Designing a minibinder for a Stenotrophomonas Knr4/Smi1-like protein

A serine that follows two glycines in a loop marks this site on the target, a Knr4/Smi1-like domain-containing protein from Stenotrophomonas. Around it lie tyrosines and several acidic side chains, and a 65-residue minibinder meets them with three helices. Every structure here is a model, and every verdict on binding is a prediction drawn from that model, not a measurement.

Target sequence: MDNRDRPHTPNFIRSIQSPWLPETGAHTEGLRRLQAHWAEAAIPEDFIELLRWSNGGRCVFPHAYVDLWSIASIIELNDSYQVRRYLGDSLMGIGTDGGSTLIALDLSPSSRGQIVSFDLGDLDISQGKPIAESIAELFCKFDSGQLTSDDLYP

Starting binder: LRRFPRAPNLSRAERRRWERLFRELVFEFGGDRELARALGLPLAEVHQFFYYDPEAFFRRAEEAA

A model of the two together, with the target as the first chain:
Amino acid sequence: MDNRDRPHTPNFIRSIQSPWLPETGAHTEGLRRLQAHWAEAAIPEDFIELLRWSNGGRCVFPHAYVDLWSIASIIELNDSYQVRRYLGDSLMGIGTDGGSTLIALDLSPSSRGQIVSFDLGDLDISQGKPIAESIAELFCKFDSGQLTSDDLYP
Amino acid sequence: LRRFPRAPNLSRAERRRWERLFRELVFEFGGDRELARALGLPLAEVHQFFYYDPEAFFRRAEEAA
């Protein structure tokens, strides 16, 4: 059975062809912890659906690799990388390309859901590169080859 | 304080090669947190070291292996 055939799989995950290595889905308590850590923001529903289906995970796309963090890792690594210090309260790191590229979710009212990439070696709000308008669009772009790992770098 | 030198003038192709090698190294250690532990560096400093001087970073990583 493909992991994509599990109950409650988000539609945008069902549509991708790339192999996904999921984790156990997040429980309500984990989602509450995440929201409490970003209490002044509304986390996009498609990302919540993704976490319910898989609390973190890895995907090998045609020209990219994505390592998405569990809720526990999101909380820990946003602190360890000092994301709030360098990028402010509206950008939440959610994963990497398996190396030095941070994938972040914009929680600001004006750009909510936008995915922005940064270099973990030089976190700088002015250097953020918008790469998708939602996590769902990000996966579609990676799966089709429209977006590659090289497109995440300046 | 000169903990890491400024980023070298890398061509796009050179930067891609270093980034690929870095991803492979992270994979070999099971994650960047595990790599940081092996190098005796804070996690953020691993990425900063690699970013600003990848050649010296890999010399340090080889010594730790």

1. What happens when Y51L puts a leucine in the binder's third helix? The variant ranks far lower than the start. The binder's Tyr51 rests against the target's Asp119, Gly121 and Asp122, whereas with leucine no reliable binding pose emerges. A shorter, purely hydrocarbon side chain probably has little to offer this acidic patch.

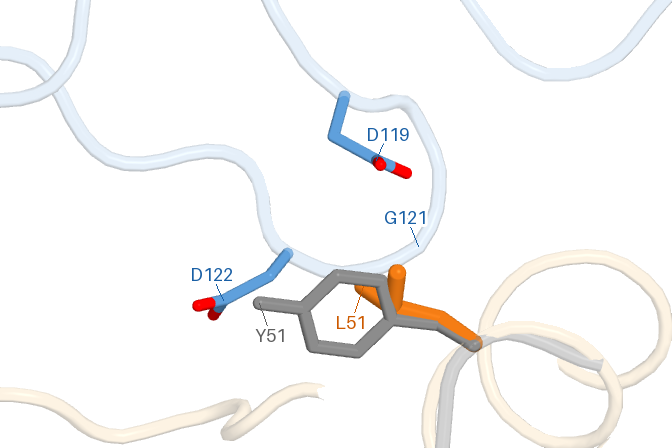
Y51L on the earlier pose, with the old side chain in gray, the new one in orange, and target Asp119, Gly121 and Asp122 in blue. Each close-up shows one of several predicted models, with close polar atoms joined by dashes; the text follows the consensus of the predictions, so the two can differ.

2. How does a charged residue, Y51E, fare in the same place? The calculation strongly disfavors it and cannot place the binder with confidence. Glutamate would bring a negative charge to where the tyrosine meets target Asp119 and Asp122, so repulsion is a likely contributor.

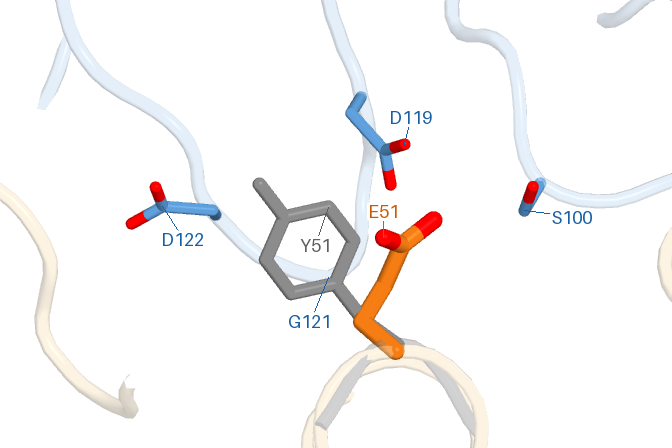
Y51E on the earlier pose, beside target Ser100, Asp119, Gly121 and Asp122.

3. And isoleucine, in Y51I? This too ranks far lower, with no dependable pose. Like leucine, isoleucine lacks both the reach and the polar tip that tyrosine presents to the target's aspartates. The starting design remains the best so far.

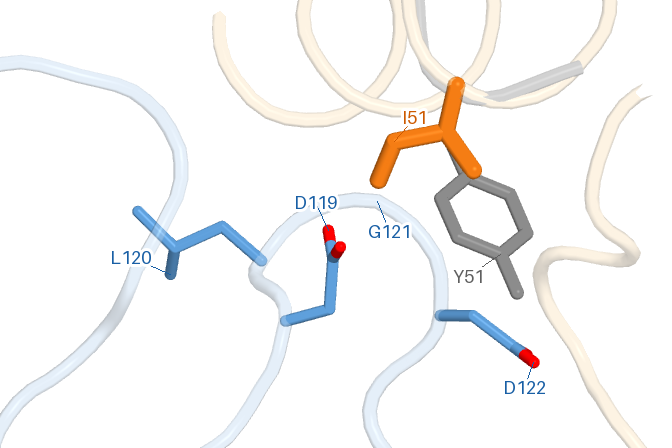
Y51I on the earlier pose, beside target Asp119, Leu120, Gly121 and Asp122.

4. What does R33Q do in the second helix? It is heavily disfavored. The binder's Arg33 forms a salt bridge with target Glu76 and leans on Leu77, while the glutamine variant has no convincing placement. A shorter, neutral amide cannot make that charge pair, which may help hold this edge of the interface.

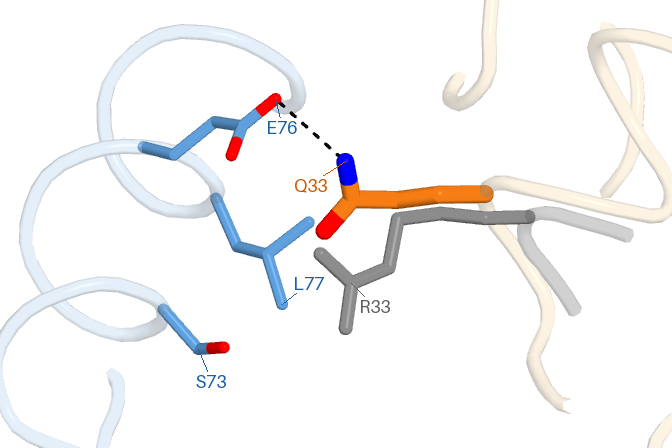
R33Q with target Ser73, Glu76 and Leu77.

5. Where does E19S, in the first helix, leave the design? It ranks higher and becomes the best design so far. The binder's Glu19 hydrogen-bonds to target Ser100 and lies against Tyr153, but it also sits near the negative Asp119. Serine only grazes Tyr153. Relief from repulsion plausibly outweighs the lost contacts. Elsewhere, binder His47 gains a hydrogen bond to target Ser100, while binder Arg12 comes near the target's similarly charged Lys129.

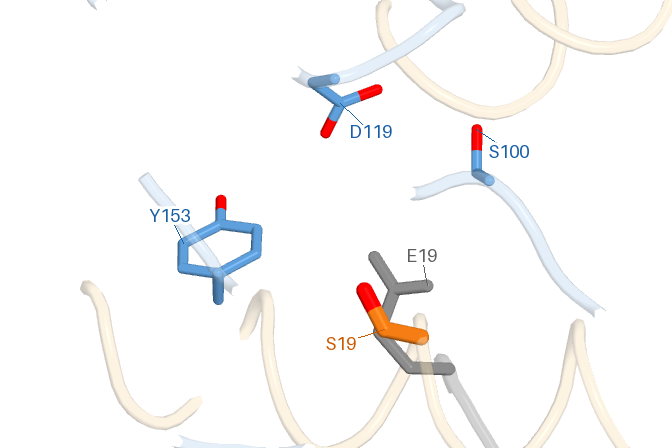
E19S with target Ser100, Asp119 and Tyr153.

6. What follows when Q48N shortens a third-helix side chain by one carbon? The variant ranks far below the best design so far. The binder's Gln48 sits against target Gly121, but asparagine merely brushes Tyr81. The binder shifts, losing the hydrogen bonds from its Asp32 to target Tyr81 and from its His47 to target Ser100. Glutamine's extra length may help seat the helix.

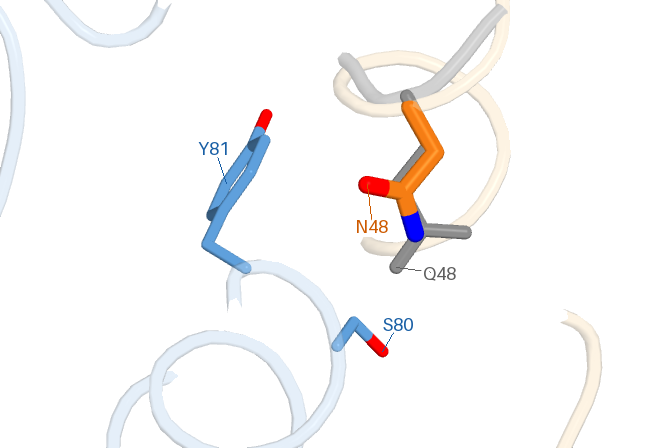
Q48N with target Ser80 and Tyr81, the old binder laid onto the new pose.

7. How does trading one ring for another, F22H, play out in the first helix? The calculation disfavors it by a wide margin. The binder's Phe22 covers target Gly99 and Ser100. Histidine keeps the Gly99 contact and hydrogen-bonds to the backbone of Gly98, but the pose moves. Binder Arg15 gains a salt bridge to target Asp119, while binder Asp32 loses its bond to Tyr81. The new polar contacts apparently cannot replace a nonpolar ring lying over this loop.

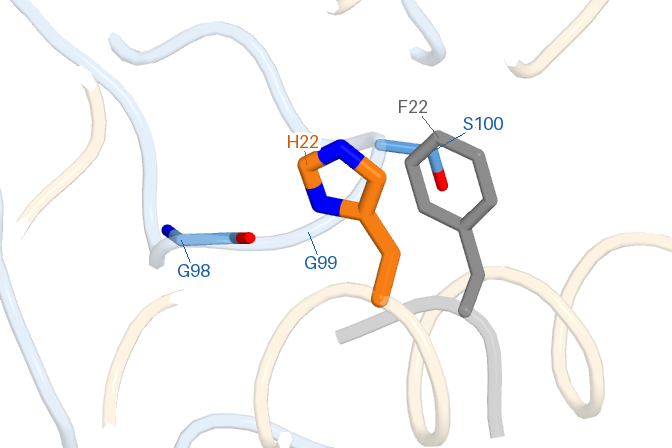
F22H with target Gly98, Gly99 and Ser100.

8. What about D32S, in the second helix? The calculation favors it, and it is carried forward with E19S. The binder's Asp32 hydrogen-bonds to target Tyr81, whereas serine makes no lasting contact, and binder His47 also lets go of target Ser100. These losses do not explain the gain, though removing a negative charge near an acidic surface may help.

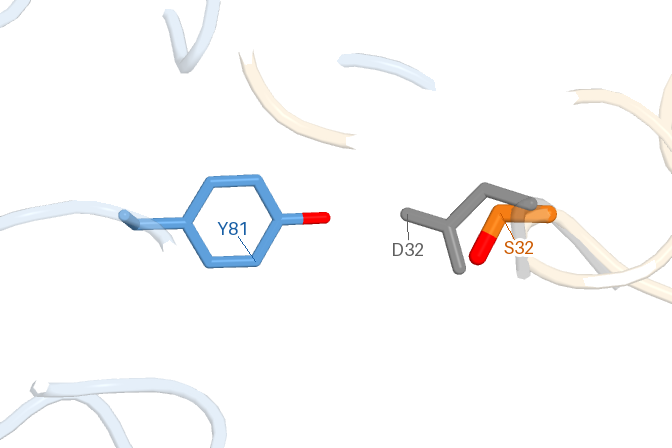
D32S with target Tyr81.

9. How does arginine compare with tyrosine, in Y51R? The two rank about level, so Tyr51 stays. Arginine keeps the contacts with target Gly121 and Asp122 and forms salt bridges with Asp119 and Asp122. Binder His47 regains target Ser100, but binder Tyr52 loses a hydrogen bond to Asp122. Length and a hydrogen-bond donor at the tip, which arginine and tyrosine share, may be what this position needs.

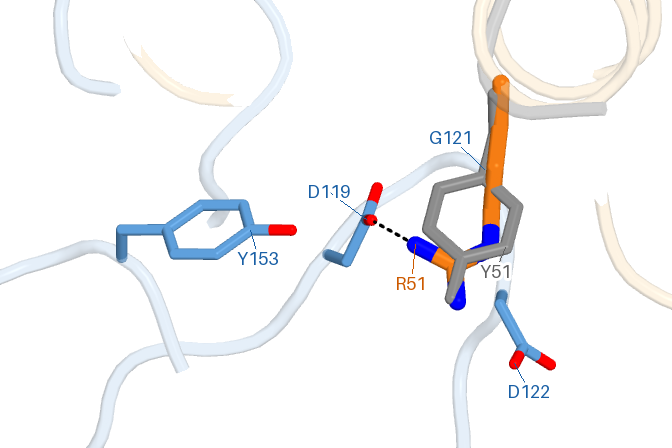
Y51R with target Asp119, Gly121, Asp122 and Tyr153.

10. What does arginine do one helical turn earlier, as H47R? Here it ranks far lower. The binder's His47 hydrogen-bonds to target Tyr81 and nestles against both Tyr81 and Leu120, but with arginine the model finds no trustworthy arrangement. The long, charged side chain probably fits poorly in a space suited to a compact ring.

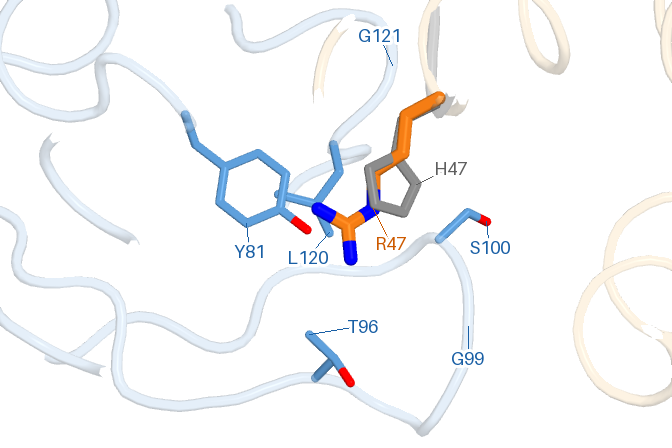
H47R on the earlier pose, among target Tyr81, Gly99, Ser100 and Leu120.

11. What is the effect of F27M, in the first helix? The variant is strongly disfavored. Neither phenylalanine nor methionine touches the target consistently, so the contacts offer no explanation. The binder's Phe27 might support its own fold, but that is conjecture.

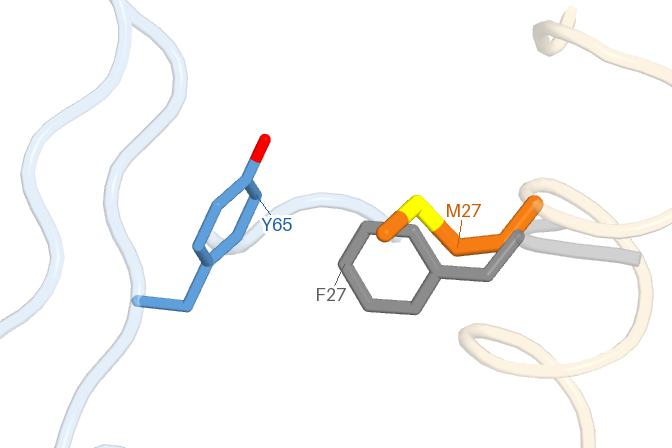
F27M with target Tyr65.

12. Back in the third helix, how does the aromatic swap H47F turn out? It ranks much lower, and the binder's placement becomes uncertain. Phenylalanine supplies a ring but cannot make histidine's hydrogen bond to target Tyr81. Together with H47R, this suggests that both compact size and polarity matter here.

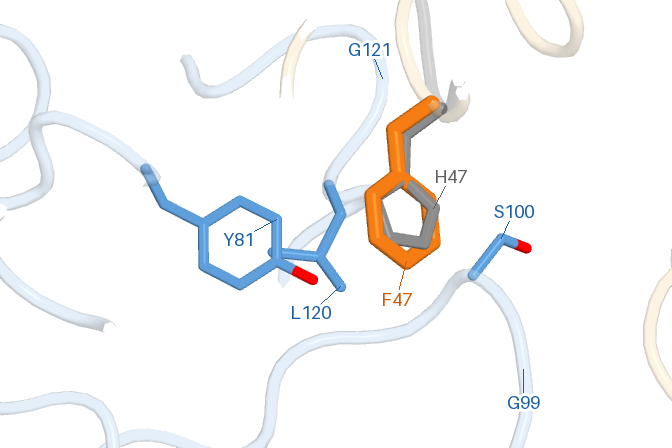
H47F on the earlier pose, among target Tyr81, Gly99, Ser100 and Leu120.

13. What if Y51F removes just the tyrosine's hydroxyl? The calculation strongly disfavors the mutation. The ring leaves target Asp119 and Asp122 and lies against Ser100, Leu120 and Gly121. Meanwhile binder Phe22 loses target Ser100, and binder Arg12 loses its hydrogen bond to the backbone of target Tyr153. A donor at the tip seems to help keep this side chain by the aspartates, consistent with the arginine result.

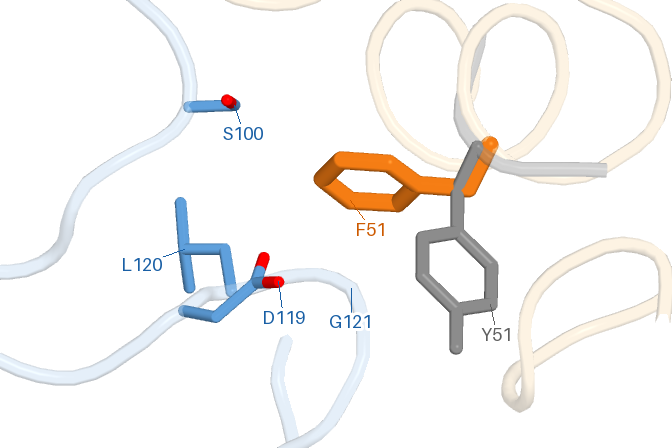
Y51F with target Ser100, Asp119, Leu120 and Gly121, the old binder laid onto the new pose.

14. How does the design respond to R3H, in the loop near the binder's N-terminus? It ranks far lower. Neither residue has a steady partner on the target, yet the binder's Arg33, Phe22 and Gln48 lose their contacts with target Glu76, Ser100 and Gly121, respectively. The effect appears indirect, and the contacts do not reveal how it arises.

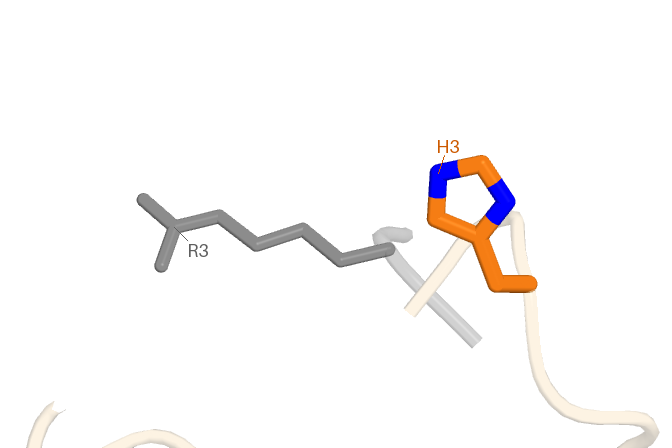
R3H, the old binder laid onto the new pose, with no target residue near enough to draw.

15. What comes of R23S, in the first helix? The variant ranks lower. The binder's Arg23 makes a salt bridge with target Asp97 and lies along Asp97, Gly98 and Gly99, while serine only skims the glycines. A new hydrogen bond from binder Arg33 to target Ser73 seems too little to repay the lost charge pair and packing.

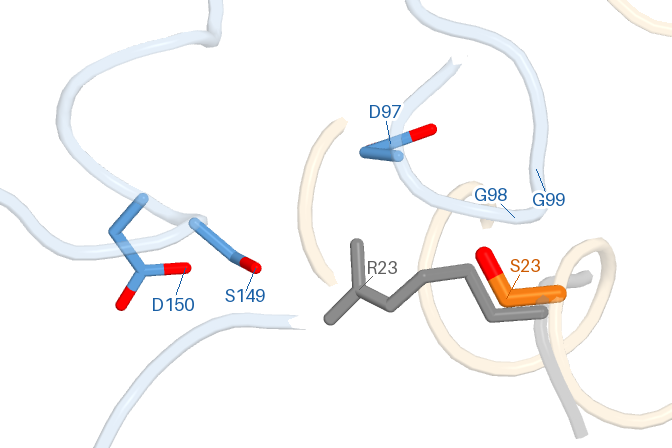
R23S with target Asp97, Gly98, Gly99, Ser149 and Asp150.

16. And if the binder's position 19 changes again, with S19H? This is favored and becomes the best design so far. Where serine hardly reaches target Ser100 and Tyr153, histidine packs against both and hydrogen-bonds to Asp119. It appears to fill the space that glutamate occupies in the start, without the negative charge. Binder His47 also regains target Ser100, and binder Tyr51 takes over from Tyr52 in hydrogen-bonding to target Asp122.

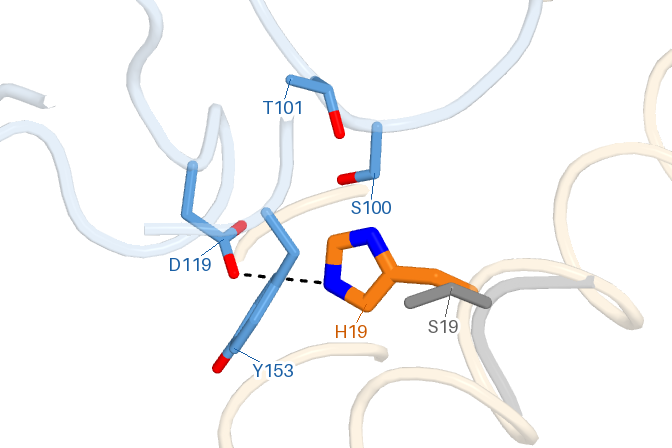
S19H with target Ser100, Thr101, Asp119 and Tyr153.

17. What does F22D do, one turn further along that helix? It ranks far lower and is not kept. Phenylalanine rests on target Gly99 and Ser100, whereas the aspartate variant yields no credible pose. Losing the nonpolar ring probably hurts, as with F22H, and a negative charge near target Asp97 may add to the cost.

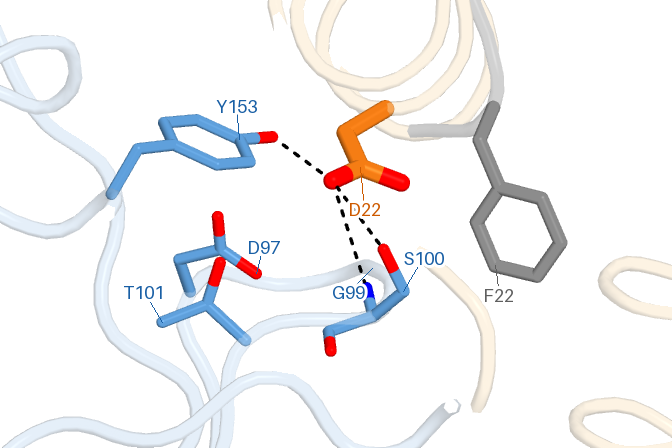
F22D with target Asp97, Gly99, Ser100, Thr101 and Tyr153.

The best design overall is variant 16, which ranks far higher than the start and has a confidently predicted interface. It carries two mutations, D32S and E19H, the latter reached by way of serine.

Final binder: LRRFPRAPNLSRAERRRWHRLFRELVFEFGGSRELARALGLPLAEVHQFFYYDPEAFFRRAEEAA

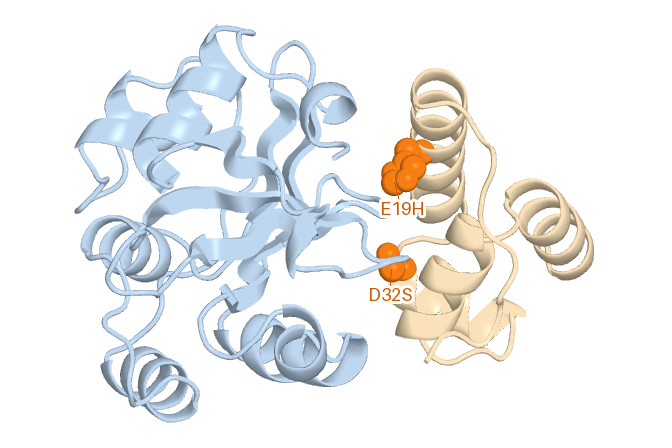
The final complex, with the target in pale blue, the binder in pale orange, and the side chains changed by E19H and D32S as orange spheres.

So what does this target want from a binder? In the third helix, the predictions favor a compact polar ring, His47, against target Tyr81, Ser100 and Leu120, and a side chain with the reach of Gln48 against target Gly121. At binder position 51 they favor a long hydrogen-bond donor, tyrosine or arginine, facing target Asp119 and Asp122. In the first helix, they favor the nonpolar Phe22 over target Gly99 and Ser100, and His19 among target Ser100, Asp119 and Tyr153. The binder's Arg23 and Arg33 supply positive partners for target Asp97 and Glu76.

The predictions disfavor acidic residues at binder positions 19, 22, 32 and 51, purely nonpolar side chains at 47 and 51, arginine at 47, and shorter replacements at 23, 33 and 48. They also favor keeping the binder's Arg3 and Phe27, since a residue with no steady target contact is not necessarily free to change.